The binder covers an exposed β-strand edge, together with a neighbouring loop and short stretch of helix, on a YbgC/FadM family acyl-CoA thioesterase from Rhodospirillales. The structures and binding outcomes described here are all computed predictions and should not be taken as experimental measurements.

Target sequence: MPDPALSLSGWFAEDGTHRFPVRVYYEDTDAGGIVYHANYLRFVERARSEMLYLLGFRQTAMAAGGPDSPSVSFAVRRTTIDFAAPARLEDTLEVETRIADIGGASFAVAQFIRRDGRLLVRADLQLVTINAAGRAVRLPGSVRAAMDRLRRTQESFQPGPNRPNTLQTRD

Starting binder, a 64-residue minibinder: GIVRLQVFDGEVTRDEASEIVNAYLRRAAAAPRPIRVFVTIEKIGPDRFRLTVDFEFDPDDAAQ

Predicted structure:
């Protein structure tokens, strides 16, 4: 069971996906109370950062490099966003992050923003690893190993014949 | 069946992308039928992005 009051970084679910809670504030919305599209990108970026943090990666240390680790940072090359329904002021959202693909110098994630289990936004992102000069470099072995472990857990997870709980939290 | 229509394709800055996407999301929300919005943003240079916006809808859906 997740304990969101105790986890600022979110948590990993049994299916190997990272989950990150977001509350929509007034600053996230337009005059009509709907979240600006750019803020969905901020929500999913925070989720990715917290996933990396839980996996033991520190982005500032990775960018600085070290004797055994060349300098590396992550850049988003491409984002595709499916806006199925809007989020609104005071919504409590959950961002799910799945590993979709792992390349030589890149990896792809699928991120899902839900309210009470209902999909509002899906974002598909391609990230690349770059050095200080902005050139693509190979994924570090430790990052690849972590992403592979998550992907294997995602691929092997078999929920029982009962479907996931569909009860909604009442407001 | 389902229709998917590209309503925008162009090179934009980050701020222009935000303004354009929000405008299309408002247009889709005001439409008399449900419209699903798909956005692709691809970085092509410093503060330069290729933006596409598609609308997807079922022409048989009833107006609201």
């Amino acid at each position: 069971m997740p304990d969101p009051a105790l986890s600022l970084s979110g948590w990993f679910a049994e299916d190997g996906t990272h989950r990150f809670p977001v509350r929509v504030y007034y600053e996230d919305t337009d005059a009509g109370g709907i979240v600006y599209h750019a803020n969905y990108l901020r929500f999913v970026e925070r989720a990715r950062s917290e996933m990396l943090y839980l996996l033991g990666f520190r982005q500032t240390a990775m960018a600085a490099g070290g004797p055994d680790s060349p300098s590396v940072s992550f850049a988003v090359r491409r984002t595709t966003i499916d806006f199925a329904a809007p989020a609104r002021l005071e919504d409590t959202l959950e961002v799910e992050t799945r590993i979709a693909d792992i390349g030589g110098a890149s990896f792809a994630v699928a991120q899902f923003i839900r309210r009470d289990g209902r999909l509002l936004v899906r974002a598909d992102l391609q990230l690349v690893t770059i050095n200080a000069a902005g050139r693509a470099v190979r994924l570090p072995g430790s990052v690849r190993a972590a992403m592979d472990r998550l992907r294997r857990t995602q691929e092997s997870f078999q929920p029982g014949p009962n479907r996931p709980n569909t009860l909604q939290t009442r407001d | 069946g389902i229709v998917r229509l590209q309503v925008f394709d162009g090179e934009v800055t980050r701020d222009e992308a935000s303004e354009i996407v929000n405008a299309y999301l408002r247009r889709a929300a005001a439409a008399p039928r449900p419209i699903r919005v798909f956005v692709t943003i691809e970085k092509i240079g410093p503060d330069r992005f290729r933006l596409t916006v598609d609308f997807e809808f079922d022409p048989d859906d009833a107006a609201q």

The binder's second strand lies along the target's edge strand. Binder residues Val37, Val39, Ile41 and Lys43 form backbone hydrogen bonds with target residues Phe83, Ile81, Thr79 and Arg77, respectively. The alternating binder residues, Arg36, Phe38, Thr40 and Glu42, meet the target's Asp82, Thr80 and Arg78. Alongside, the binder's first helix rests against the target's Asp30, Tyr36, His37 and Phe83. Each variant is made from the best design so far and compared with it.

If I41S is applied to the binder, predicted binding goes up. Serine keeps the backbone hydrogen bond that isoleucine makes with the target's Thr79, while binder Thr40 stops packing against target Arg78. No new contact explains the gain, though a small polar side chain may fit this spot more easily than a branched hydrophobic one. I41S is carried forward.

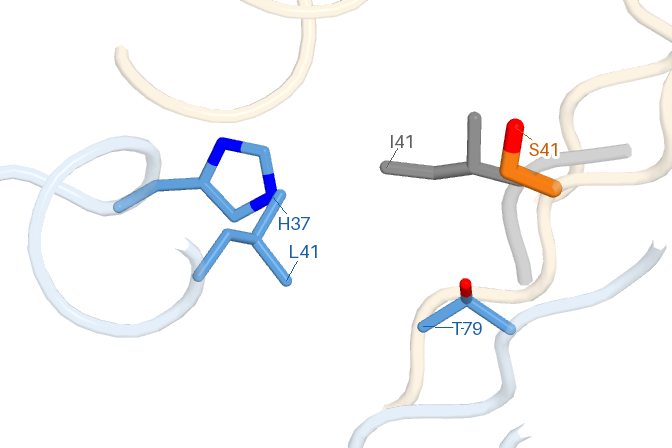
I41S near target His37, Leu41 and Thr79, with the old side chain in gray, the new one in orange and the target's residues in blue. These views use one predicted model apiece and draw its polar contacts as dashes; the discussion ignores those that don't recur across predictions.

The L25F/F38L variant is predicted to bind far more weakly than the best design so far. In the helix, Leu25 packs against the target's His37 and Phe83; phenylalanine keeps Phe83 but trades His37 for Ile34. On the strand, Leu38 lies against target Asp82 just as Phe38 does. The larger ring at 25 may sit awkwardly, but the two mutations cannot be separated here, and neither is kept.

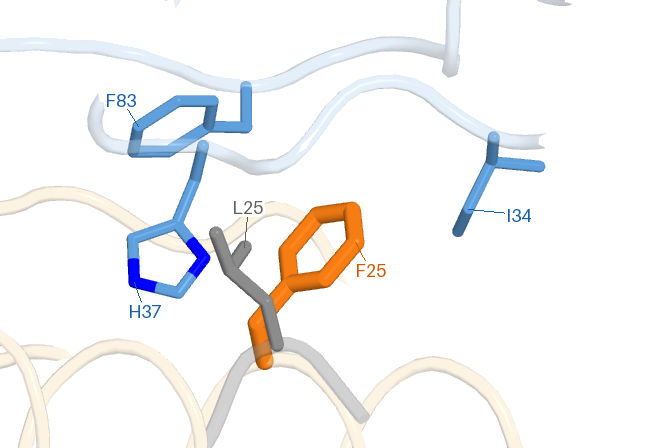
L25F with target Ile34, His37 and Phe83.

If F38P is introduced, the predicted verdict is a large impairment. Phe38 rests on the target's Asp82, whereas proline only grazes Ile81, Asp82 and Arg170. A new salt bridge from binder Arg36 to target Asp171 does not compensate. Proline has no backbone NH and restricts the backbone's shape, so it probably distorts the strand that pairs with the target. Phe38 stays.

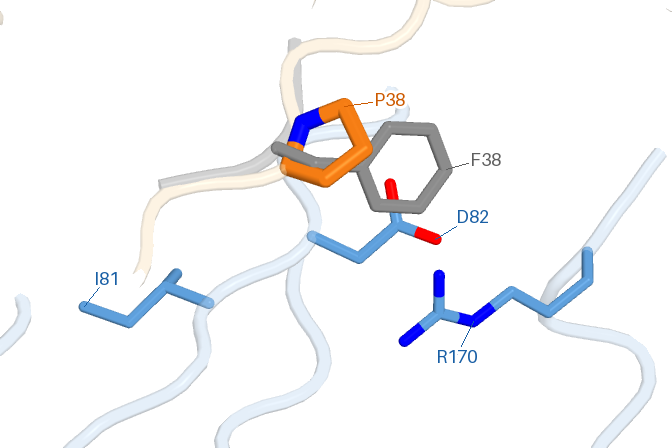
F38P with target Ile81, Asp82 and Arg170.

The predicted effect of S41N/E56T on binding is about neutral. Asn41 retains the backbone hydrogen bond to target Thr79, which needs no particular side chain. Position 56, on the binder's third strand, has no lasting contact with the target as either glutamate or threonine. The best design so far is unchanged.

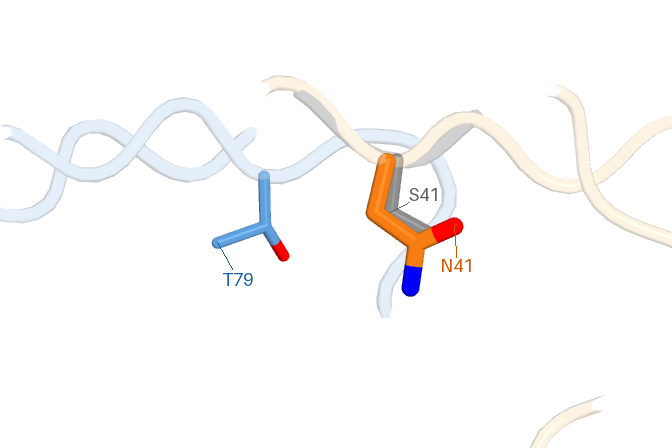
S41N with target Thr79.

With T40Q/S41D applied, predicted binding stays roughly flat. Thr40 hydrogen-bonds to the target's Thr80, and the longer glutamine reaches Arg78 as well. Asp41 keeps the backbone bond to Thr79. An added hydrogen bond need not bring a gain, since exposed polar groups give up bonds to water to form it. Neither mutation is retained.

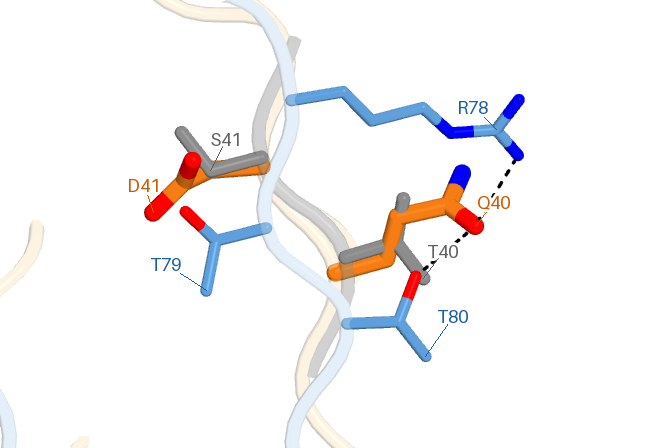
T40Q/S41D with target Arg78, Thr79 and Thr80.

For the R36Q/E42Y variant, modelled binding is much weaker than that of the best design so far. Both mutations remove salt bridges: binder Arg36 with target Asp82, and binder Glu42 with target Arg78. Gln36 still hydrogen-bonds to and packs against Asp82, and Tyr42 does the same with Arg77, but binder Val37 loses its packing on target Phe83. Neutral groups seem to be poor substitutes for these charge pairs, and the variant is dropped.

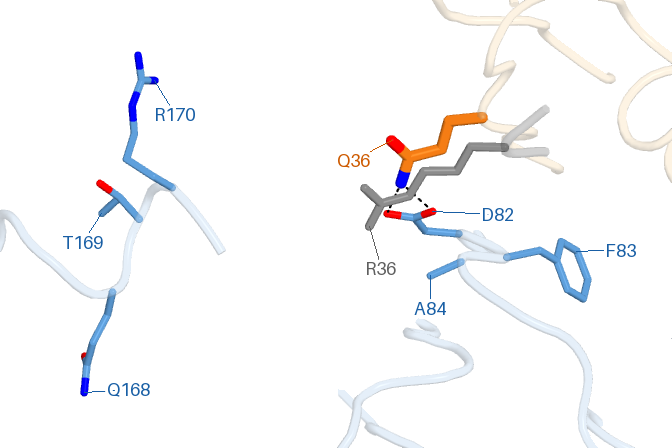
R36Q with target Asp82, Phe83, Ala84, Gln168, Thr169 and Arg170.

Introducing R26N/K43W gives a verdict of essentially no change in predicted binding. Helix residue Arg26, which forms a salt bridge with target Asp30 in the starting model, only brushes it in the best design so far, as does asparagine. Trp43 preserves the backbone bond to target Arg77 and adds packing against it, to no evident benefit. Arg26 and Lys43 remain.

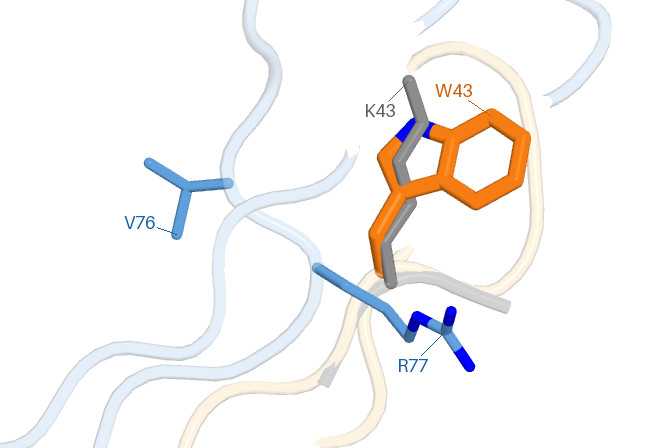
K43W with target Val76 and Arg77.

The effect of V21I/L25F, judged against the best design so far, is a reduction in predicted binding. Ile21 packs on the target's His37 as valine does, and Phe25 touches His37 and Phe83 as leucine does, so the contacts do not explain the decline. Both side chains grow, and both variants containing L25F fare badly, which suggests limited room under the helix, although L25F is never tested alone. Neither mutation is kept.

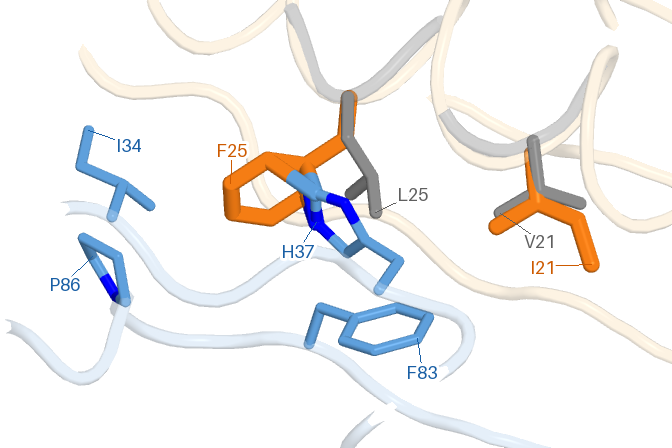
V21I/L25F with target Ile34, His37, Phe83 and Pro86.

If R36K/S41N is applied, predicted binding goes down sharply. Lysine keeps the positive charge but loses the salt bridge, making only glancing contact with target Asp82 and Phe83. Asn41 holds the backbone bond to Thr79, and binder Thr40 regains its packing on target Arg78. Because S41N is tolerated in an earlier variant, R36K is the likelier cause: lysine is shorter than arginine and lacks the flat guanidinium group that pairs well with a carboxylate. The variant is discarded.

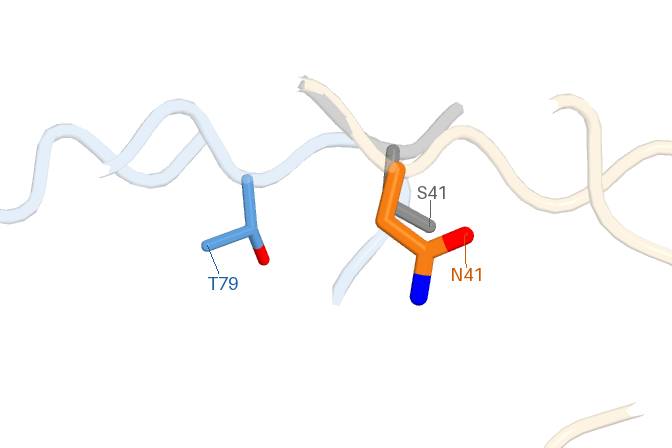
S41N with target Thr79.

The E42W/E56Y variant is expected to bind more weakly than the best design so far. Trp42 lies against the target's Arg77 and Arg78 but gives up glutamate's salt bridge to Arg78. Tyr56 comes just within reach of target Asp171, where Glu56 has no stable contact. Both variants with an aromatic residue at 42 lose ground, suggesting that these arginines prefer an acidic partner, though each includes another mutation. Glu42 and Glu56 stay.

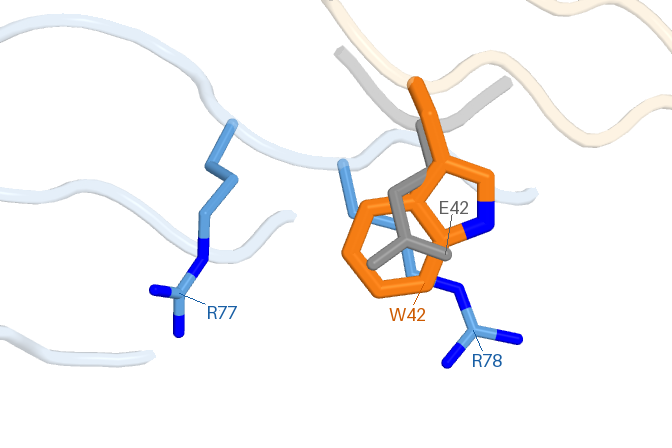
E42W with target Arg77 and Arg78.

If S18N/T40V is introduced, the predicted verdict is improvement. In the helix, Ser18 hardly reaches the target's His37 and Ala38, while the longer asparagine packs against Tyr36 and Ala38 and hydrogen-bonds to His37. On the strand, Val40 replaces threonine's hydrogen bond to target Thr80 with packing, keeping a branched shape that suits β-strands. Either mutation may contribute, and both are carried forward.

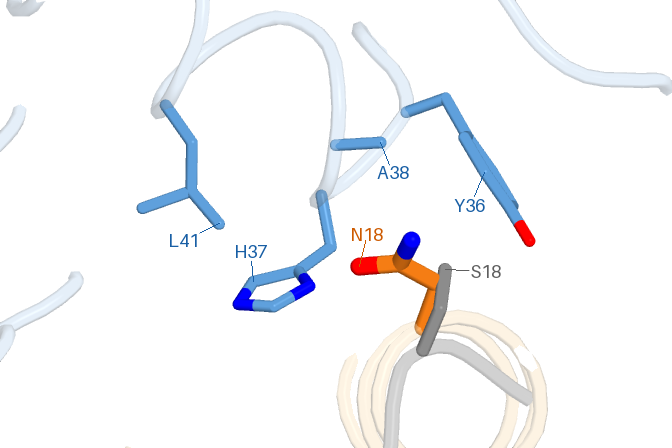
S18N with target Tyr36, His37, Ala38 and Leu41.

The computed effect of F38I/K43Q on binding is close to neutral. Ile38 packs against target Asp82 in place of phenylalanine, and Gln43 maintains the backbone bond to Arg77. Position 38 thus appears not to need an aromatic ring, nor position 43 a positive charge. The best design so far stands.

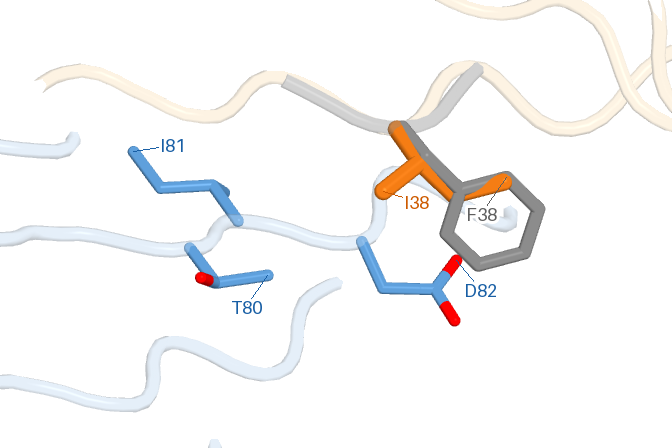
F38I with target Thr80, Ile81 and Asp82.

When N18V is applied to the binder, predicted binding falls steeply. Valine still touches target Ala38 but loses asparagine's hydrogen bond to His37 and its packing on Tyr36. This single mutation shows that position 18 matters in the model, probably because the site rewards a polar group with enough reach; valine is also a poor helix former. Asn18 is retained.

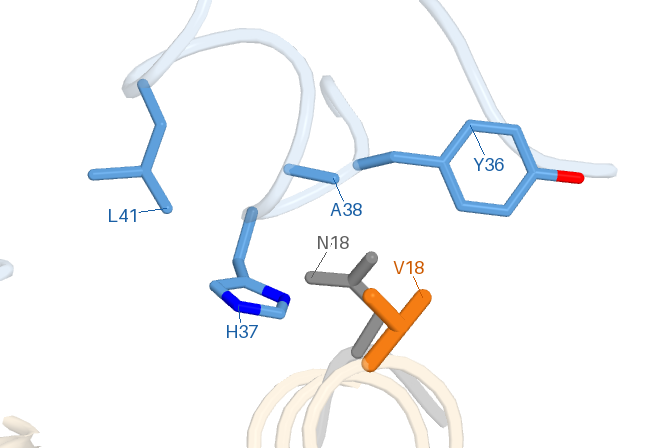
N18V with target Tyr36, His37, Ala38 and Leu41.

The R14E/N22D variant is predicted to bind more strongly than the best design so far. Both mutations lie in the helix. Arg14 skims the target's Leu41, and Glu14 makes no persistent contact. Asp22 keeps the packing on target Tyr36, but in place of asparagine's hydrogen bond to Asp30 it brings two negative charges close together, which is normally unfavorable.

Nearby contacts also shift. Binder Val21 gains packing on target Phe83. Binder Asn18 now packs on His37 and hydrogen-bonds to it through the backbone, losing its earlier bond to that residue and its packing on Ala38, while binder Arg36 leaves target Ala84. The helix may settle into a better position, but the contacts do not clearly explain the gain or assign it to either mutation. Both are carried forward.

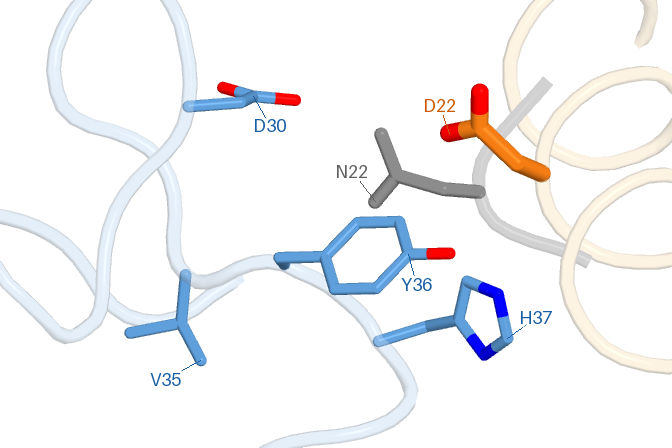
N22D with target Asp30, Val35, Tyr36 and His37.

With R36K/S41R introduced, the predicted verdict is impairment. Arg41 keeps the backbone bond to target Thr79 and adds packing against the target's Leu41. Lys36 again fails to hold the salt bridge and scarcely touches Asp82. That recurring loss is the likely explanation, leaving the effect of Arg41 itself uncertain. The variant is set aside.

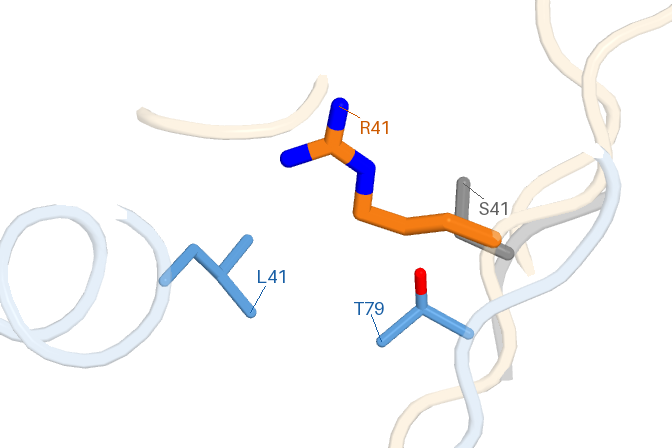
S41R with target Leu41 and Thr79.

The effect of R36M is a reduction in predicted binding. Methionine is long and flexible but uncharged, and it packs on target Ala84 instead of pairing with Asp82. With no other mutation present, the decline traces to position 36, most plausibly to the missing salt bridge. Arg36 is kept.

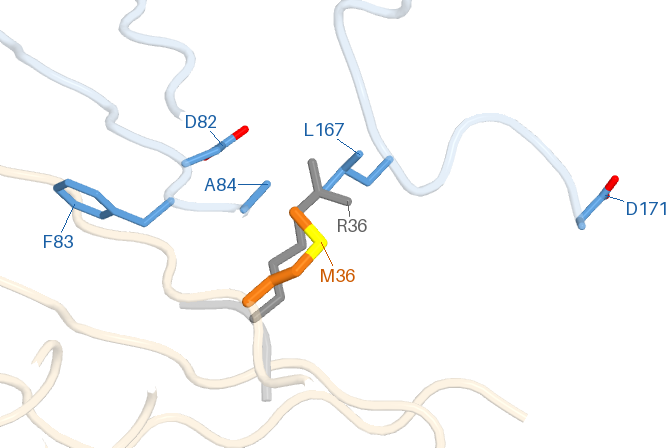
R36M with target Asp82, Phe83, Ala84, Leu167 and Asp171.

If R36Q is applied alone, predicted binding goes down. Glutamine hydrogen-bonds to and packs against target Asp82 but cannot supply arginine's charge. In the helix, binder Asn18 returns to its earlier hydrogen bond with His37 and its packing on Ala38, giving up the backbone bond and packing on His37. Binder Asp22 moves away from Asp30 and bonds to the His37 backbone. Even with that repulsion relieved the variant does worse, which again points to the salt bridge, and it is not kept.

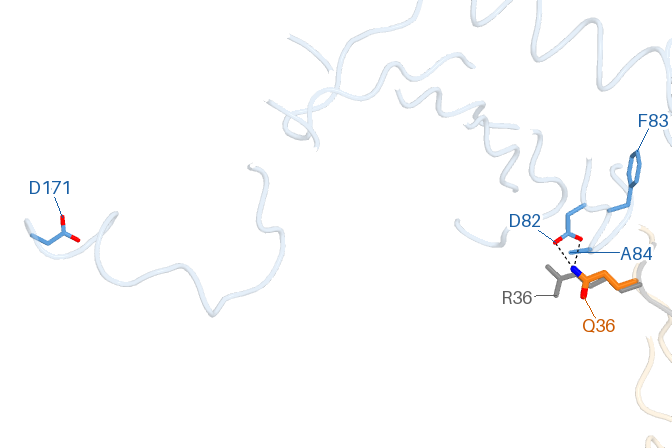
R36Q with target Asp82, Phe83, Ala84 and Asp171.

The best design overall carries R14E/S18N/N22D/T40V/I41S. It is predicted to bind far better than the starting design, and its interface is modelled with confidence.

Final binder sequence: GIVRLQVFDGEVTEDEANEIVDAYLRRAAAAPRPIRVFVVSEKIGPDRFRLTVDFEFDPDDAAQ

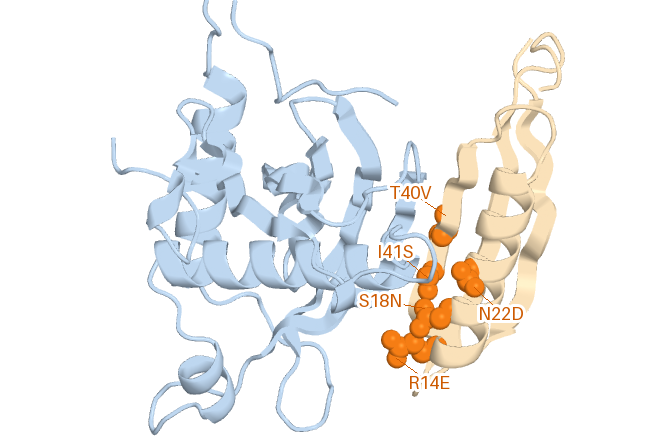
The whole final complex, with the target in pale blue, the binder in pale orange and the side chains that differ from the start as orange spheres.

The predictions favor a binder with a regular strand whose positions 37, 39, 41 and 43 pair through the backbone with the target's Phe83, Ile81, Thr79 and Arg77. Charges should complement that strand: arginine at binder position 36 for target Asp82, and glutamate at 42 for target Arg77 and Arg78. Between them, phenylalanine or isoleucine serves at 38, valine fits at 40, and serine is preferred to isoleucine at 41. The side chain at 43 appears flexible in its requirements.

On the helix, the predictions favor asparagine at 18 against target His37, and modest aliphatic residues, Val21 and Leu25, against His37 and Phe83, a ring that the binder's Val37 and Val39 also cover. Glu14 and Asp22 are supported only as a pair, and Arg26 bridges to target Asp30 in the final model without evidence that it is essential. The clearest things to avoid are proline at 38, valine at 18, and lysine, methionine or glutamine at 36. Aromatic residues at 25 and 42 also look unfavorable, although that evidence comes only from paired mutations.